# Nanobody design against a DHHA1 domain-containing protein

Target, a DHHA1 domain-containing protein from Mesangiospermae: MSIQMGSYLIRLLELDPEQVISRGQVTLSQKQTLIDDCLQKSFEIALGCGQFGNCLAVNADAISMLRSELGNQLANKSRNSNLRAIGAVVYKVPELNNDEMLKISLRSLGQEDMTSISQEFGGGGHRNASSFLLSVAEFEKWKVGAEPSNAETA

Starting nanobody, numbered sequentially along the chain: DVQLVESGGGLVQPGGSLRLSCAASGDIFIFSLLGWYRQAPGKQRELVATIQRYNDTDYADSVKGRFTISRDNAKNTVYLQMNSLRPEDTAVYYCNAVRAISVDELYVYWGQGTLVTVSS

Modelled complex:
């Protein structure tokens, strides 16, 4: 019998009443796996086209509910890469029905204050957790080493 | 709270021009993104153009080169200049504004719409 990976996850969610804490523990383990997969696909951005230094970013459309922990771990990865200790978690907002708009959720470590960054882009938050909206087109300008989107190089 | 009121719609011949205005009841600089959407009869609402706080713009492919979005922060107004209009531009046009209030919350504002009819 051939069983896909999705079938395995369905079986882990079938819990009896004594498995409520176990469901939480399984969810935590699977959560970290999702975060790790996302972190492996991180890429460098120049915040505000370089106005605010460089950090790592990830596309988190599939796991945007995990943005806080993902962002904190990404900020660590940025610091370990000698970038600003900021993690940029990037995802679309389905409720807007607008594929050209992104929410940028920032997390930072320690003394990195991101309030001025979010204010520059009309966002909100506090010192170590903030967010703002940005167009896909503008965000592409922030990507370090991004290729032009046209075909003249091919 | 902030209200958006569109104006400038109407009947125009193909090839003609219209300028839509969206007047906000408050400071439009607070919005992360301002834009125009449209909905033609029997179709889903689609994005037309967006403008960010510092005037970075983006356009749907169907209107590039013909439509221009702009903003006047002093008048709290967003504009859509529509040139070289075609019958397929016929739709109700909606002003949209989006504000990130906190780490996890967005406020999304819509106007009531203004009708643009392009017919020969």
């Amino acid at each position: 019998m051939s069983i896909q990976m999705g079938s395995y996850l369905i079986r882990l969610l079938e819990l009896d009443p004594e498995q409520v804490i176990s469901r939480g523990q399984v969810t935590l383990s699977q959560k970290q796996t999702l975060i790790d997969d996302c972190l492996q696909k991180s890429f460098e951005i120049a915040l505000g086209c370089g106005q605010f230094g460089n950090c790592l970013a990830v596309n988190a459309d599939a796991i945007s509910m995990l943005r806080s922990e993902l962002g904190n771990q990404l900020a660590n990865k940025s610091r370990n890469s000698n970038l600003r200790a900021i993690g940029a978690v990037v995802y679309k907002v389905p409720e807007l029905n607008n594929d050209e708009m992104l929410k940028i959720s920032l997390r930072s470590l320690g003394q990195e204050d991101m309030t001025s960054i979010s204010q520059e882009f009309g966002g909100g938050g506090h010192r170590n957790a903030s967010s703002f909206l940005l167009s896909v087109a503008e965000f592409e300008k922030w990507k370090v080493g991004a290729e032009p989107s046209n075909a003249e190089t091919a | 709270d902030v209200q958006l009121v569109e104006s400038g719609g109407g009947l125009v011949q193909p090839g003609g021009s219209l300028r839509l205005s969206c007047a906000a009841s408050g400071d439009i600089f607070i919005f992360s993104l301002l834009g125009w959407y449209r909905q033609a009869p029997g179709k889903q609402r689609e994005l037309v153009a967006t403008i960010q706080r510092y005037n970075d713009t983006d356009y749907a492919d169907s209107v590039k080169g013909r439509f221009t979005i702009s903003r006047d922060n002093a008048k709290n107004t967003v504009y859509l200049q529509m040139n070289s209009l075609r019958p397929e531009d016929t739709a109700v046009y909606y002003c949209n504004a989006v504000r990130a209030i906190s780490v996890d919350e967005l406020y999304v504002y819509w106007g009531q719409g203004t009708l643009v009819t392009v017919s020969s």

All structures and binding outcomes here were computed, and none was measured experimentally.

## Trial 1: Asp58Asn/Val108Leu

This pair was predicted to improve binding over the starting design. In CDR2, Asp58 had sat near the target's like-charged Glu100, whereas neutral Asn packed against it. In CDR3, Leu108 rested on target Leu96, which the shorter Val had only grazed. Less repulsion and better hydrophobic contact may both have helped, although the pose also shifted. This design became the reference.

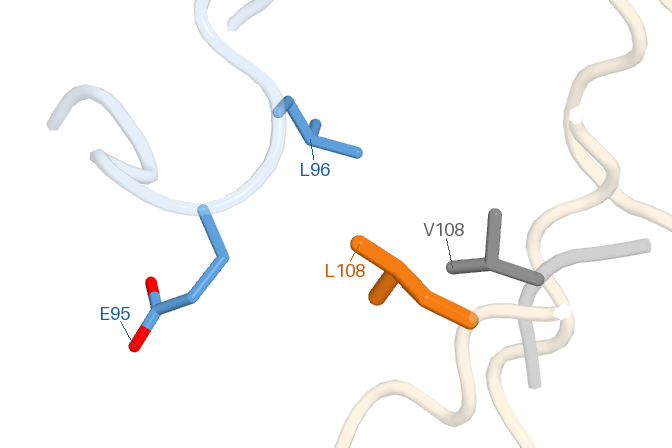
Val108Leu near target Glu95 and Leu96, with the old side chain gray, the new one orange and target residues blue. In every panel, a dashed line is a polar contact in that particular model; some don't hold up in repeat predictions, and the text doesn't count them.

## Trial 2: Gln52Arg/Asp56Lys

Predicted binding was essentially unchanged, so the reference stayed. In CDR2, Arg52 traded packing on target Met101 for a salt bridge to Glu138. Lys56 removed a like-charge pairing with that glutamate but hardly reached it. Binder Asn58 also left target Glu100, so lost packing may have offset the better electrostatics.

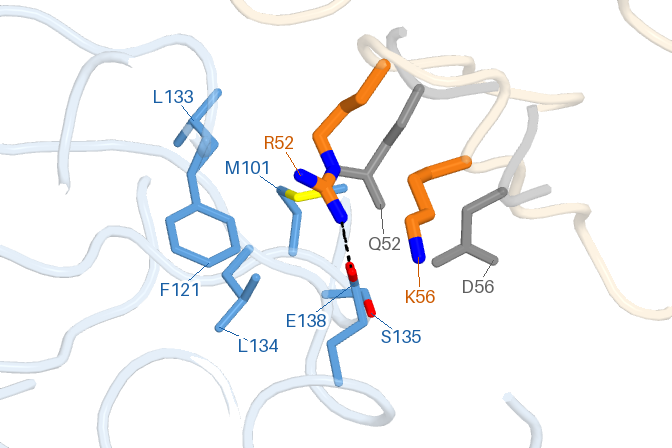
Gln52Arg and Asp56Lys with target Met101, Ser135 and Glu138.

## Trial 3: Arg53Tyr/Tyr54Arg

The swapped design was predicted to bind more tightly and became the reference. Arg53 had packed only on target Gly122, while the broad Tyr ring covered Glu120, Phe121 and Gly122. Tyr54 had lacked a steady partner, but Arg formed a salt bridge with Glu120 and lay against Phe121. The same two side chains apparently suited this surface better in reverse order.

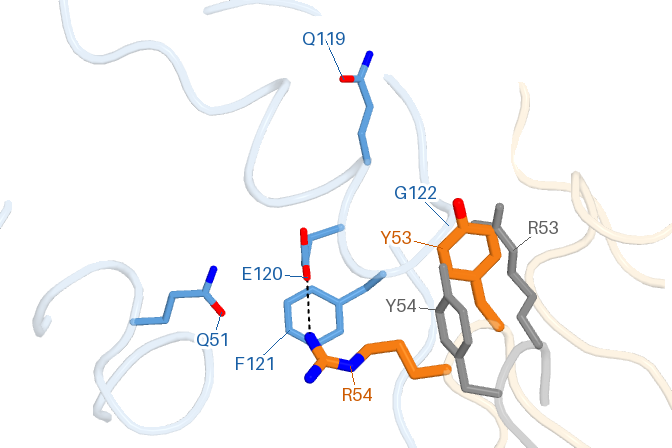
Arg53Tyr and Tyr54Arg beside target Glu120, Phe121 and Gly122.

## Trial 4: Asn58Leu/Leu106Ile

These changes made no clear difference to predicted binding and were dropped. Leu58 packed on target Glu100 as Asn had, suggesting that the amide was dispensable. In CDR3, Ile106 kept contact with target Lys103 but exchanged Val93 and Leu133 for Leu96, one hydrophobic contact area for another.

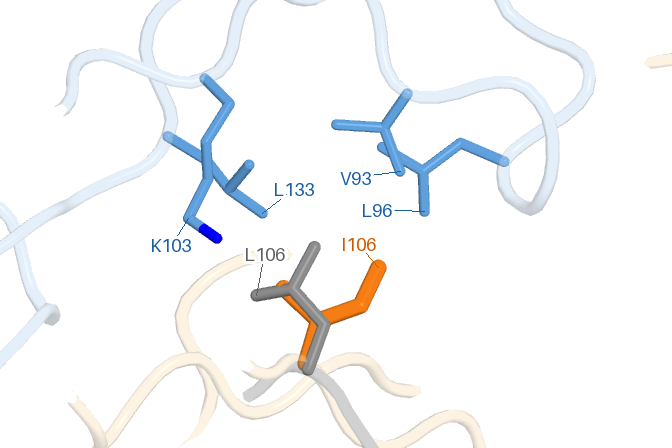
Leu106Ile among target Val93, Leu96, Lys103 and Leu133.

## Trial 5: Ser32Val/Ser102Thr

The pair was predicted to impair binding and was discarded. In CDR1, Ser32 had hydrogen-bonded to the backbone of target Gly122 and packed on Leu133. Val, lacking a hydroxyl, only brushed both. In CDR3, Thr102 lost the faint contacts Ser had made. The pose shifted and binder Gln52 lost its hydrogen bonds to target Ser135, so the cost may have extended beyond the changed sites.

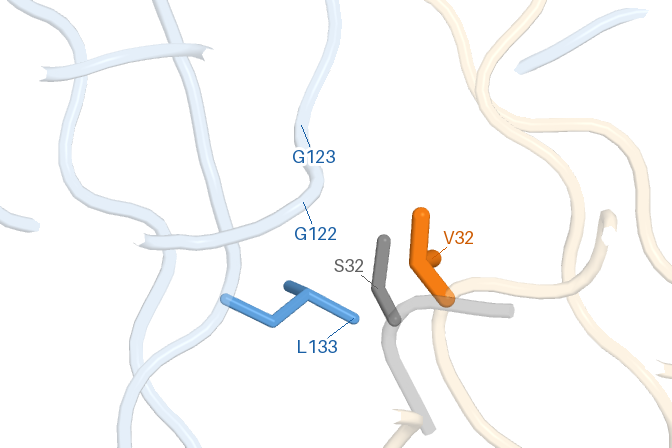
Ser32Val near target Gly122, Gly123 and Leu133.

## Trial 6: Arg54Val/Ala100Val

Binding was predicted to stay about level, and the reference was kept. Val54 still packed on target Phe121 but gave up the Glu120 salt bridge. In CDR3, Val100 retained Ala's contact with target Gly123 and also reached Leu133. A gain and a loss may have cancelled, or both may have mattered little.

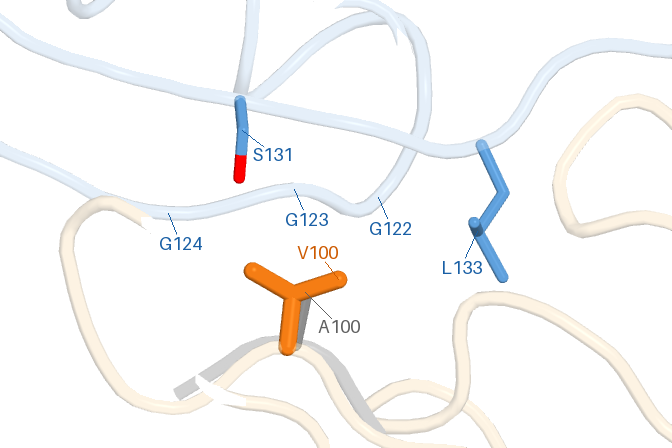
Ala100Val beside target Gly123, Ser131 and Leu133.

## Trial 7: Ala100Val/Val103Ala

This combination was predicted to improve binding and became the reference. Val100 covered target Ser131 and Leu133 as well as Gly123. At binder position 103, Val had packed on target His126 and Ala129, with a backbone hydrogen bond to Ser131. Ala instead packed on Ala129 and Ser130, and its backbone bonded to target Lys103. The smaller residue may have let CDR3 settle differently, but neither change was tested alone.

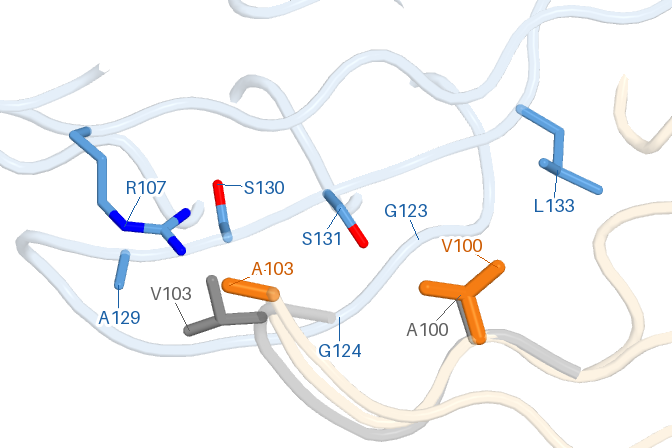
Val103Ala and Ala100Val near target Gly123, Ala129, Ser130, Ser131 and Leu133, with the old binder overlaid on the new pose.

## Trial 8: Arg54Met/Leu106Ser

The variant was predicted to bind more weakly and was set aside. Met54 lost both the salt bridge to target Glu120 and the packing on Phe121. Ser106 replaced Leu's packing on target Lys103 with a hydrogen bond, while binder Ala103 lost its backbone bond to that lysine. The new polar contact apparently could not repay these losses.

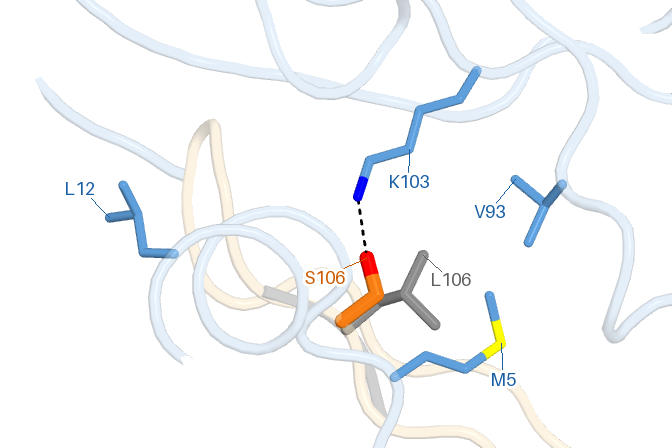
Leu106Ser near target Val93 and Lys103.

## Trial 9: Leu33Phe/Glu105Arg

Together these were predicted to impair binding, leaving the reference in place. In CDR1, Phe33 touched the same target residues as Leu, Met101 and Leu133. In CDR3, Arg105 only skimmed target Lys103, where Glu had had no steady contact. The pose moved, and binder Gln52 and Asn58 lost their packing, perhaps because the ring needed more room.

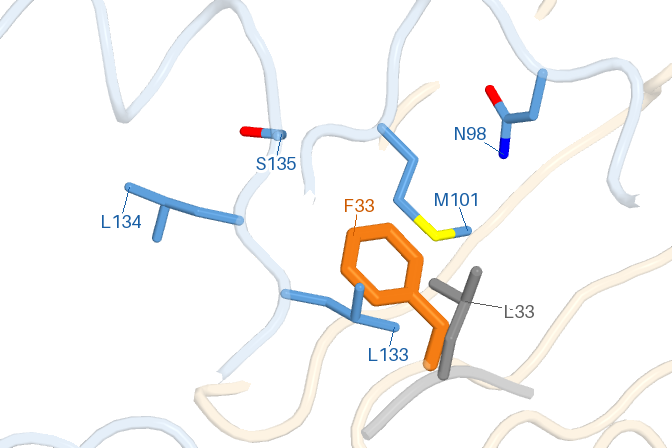
Leu33Phe against target Met101 and Leu133.

## Trial 10: Tyr53His/Val98Phe

This design was predicted to bind far more weakly and was dropped. His53 kept target Phe121 and Gly122 but lost Glu120. In CDR3, Phe98 contacted target Leu96 and Leu133, just as Val had. Such modest contact differences did not explain so large a decline, though crowding by Phe was one possibility.

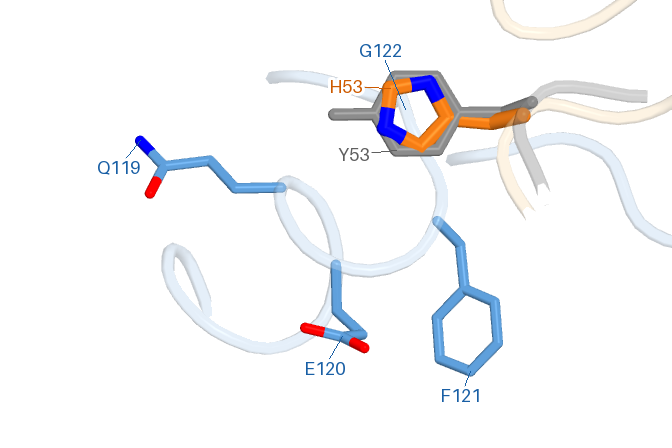
Tyr53His beside target Glu120, Phe121 and Gly122.

## Trial 11: Val100Ser/Ala103Trp

These changes were predicted to impair binding severely, and neither was kept. Ser100 exchanged Val's packing for hydrogen bonds with target Gly124 and Ser131. Trp103 spread far beyond Ala's footprint, reaching target Arg67, Ser68, Val89 and Ser105 through Arg107. Meanwhile, binder Asp104 lost its salt bridges to target Arg67 and Arg107. The bulky indole may have gained its contacts by displacing more valuable ones.

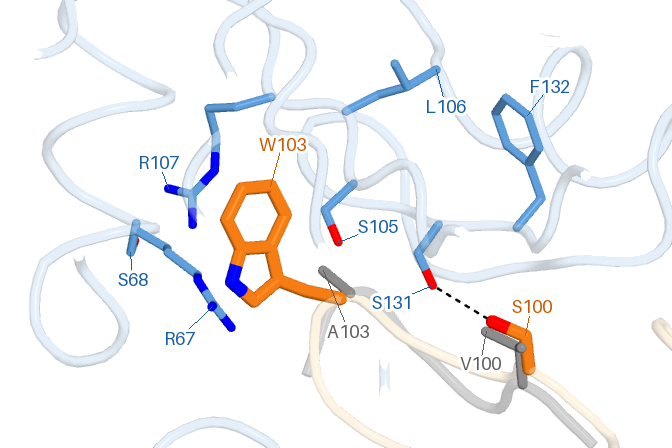
Ala103Trp and Val100Ser with target Arg67, Ser105, Arg107 and Ser131.

## Trial 12: Val100Ile/Leu108Met

Predicted binding held roughly steady, and so the reference stood. Ile100 kept target Gly123 and Leu133 but lost Ser131, while Met108 packed on Glu95 and Leu96 as Leu had. Both sites seemed to tolerate a similar hydrophobic residue.

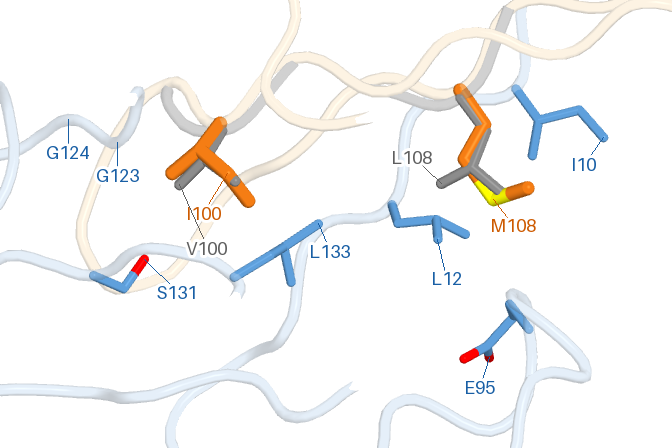
Val100Ile and Leu108Met with target Glu95, Gly123, Ser131 and Leu133.

## Trial 13: Thr50Leu/Asp104Ala

The resulting nanobody was predicted to bind more weakly and was not carried forward. In CDR2, Leu50 packed on target Met101, whereas Thr had only brushed Asn98. However, framework Leu47 left target Asn98, and binder Asn58 left target Glu100. In CDR3, Ala104 could not keep Asp's salt bridges to target Arg67 and Arg107, a plausible cost at this positively charged patch.

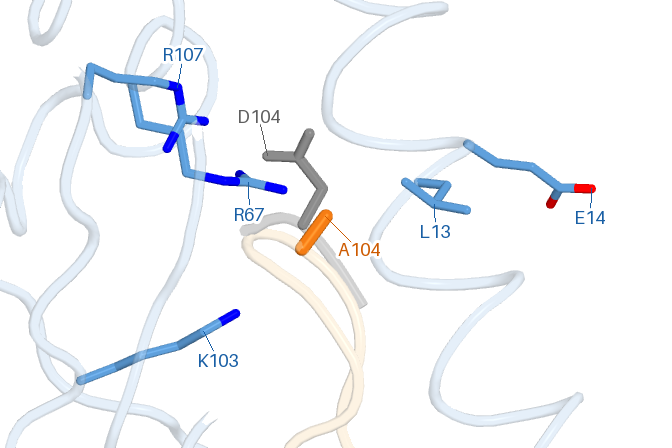
Asp104Ala near target Arg67, Lys103 and Arg107.

## Trial 14: Glu105Arg/Leu108Gln

Little change in binding was predicted, and the reference was retained. In a shifted pose, Arg105 again made only glancing contact with target Lys103. Gln108 kept Leu's packing on target Leu96 and hydrogen-bonded to the Glu95 backbone, so a long polar residue appeared acceptable there. Because Arg105 was tolerated here, Phe33 became the likelier, though unproven, cause of the decline in trial 9.

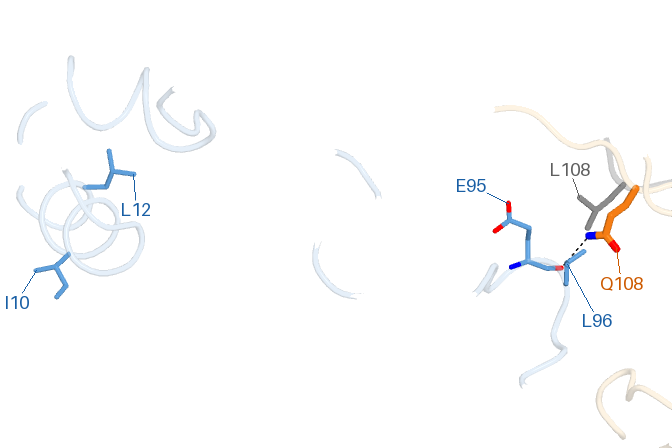
Leu108Gln beside target Glu95 and Leu96.

## Trial 15: Ser32Asn/Ser102Gly

This pair was predicted to impair binding greatly and was discarded. Asn32 preserved Ser's hydrogen bond to target Gly122 and its packing on Leu133. Gly102 exchanged a backbone bond to target Ser131 for one to Gly125. Binder Tyr53 lost target Glu120, and binder Val100 lost target Gly123. Glycine may have loosened CDR3, but the contacts did not fully account for the size of the drop.

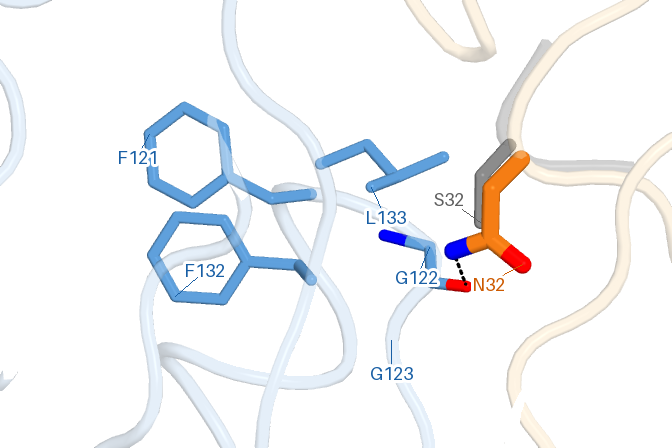
Ser32Asn near target Gly122, Gly123 and Leu133.

## The final design and what the target favors

The best design came from trial 7 and carried Arg53Tyr/Tyr54Arg/Asp58Asn/Ala100Val/Val103Ala/Val108Leu. It was predicted to bind far more tightly than the starting nanobody, with a confidently modelled interface.

Final sequence: DVQLVESGGGLVQPGGSLRLSCAASGDIFIFSLLGWYRQAPGKQRELVATIQYRNDTNYADSVKGRFTISRDNAKNTVYLQMNSLRPEDTAVYYCNAVRVISADELYLYWGQGTLVTVSS

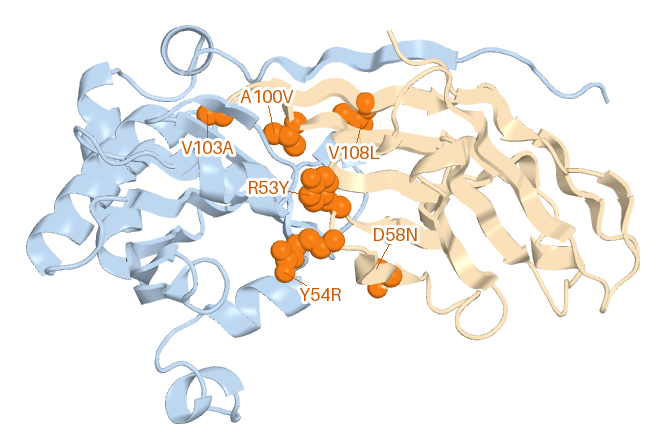
The whole final complex, with the target pale blue, the binder pale orange and side chains that differ from the start as orange spheres.

Because changes came in pairs, preferences at single positions remained inferences. The predictions favored moderately sized hydrophobic residues over target Leu96, Met101 and Leu133, supplied by binder Leu33, Val98, Val or Ile at 100, and Leu108, where Met and Gln also served. Binder position 106 accepted Leu or Ile against target Lys103.

Around target Glu120 to Gly122, the models favored binder Tyr53, Arg54 and a small hydrogen-bonding Ser32. They also favored a neutral residue at binder position 58, facing target Glu100. In CDR3, the preferred combination was Ser102 and a small Ala103, both bonding through their backbones, followed by acidic Asp104 between target Arg67 and Arg107.

The predictions argued against large aromatics at binder positions 33, 98 and 103, Ser in place of the hydrophobic residues at 100 or 106, and replacing Ser32, Ser102 or Asp104. New contacts tended to bring no predicted gain when established ones were lost along the way.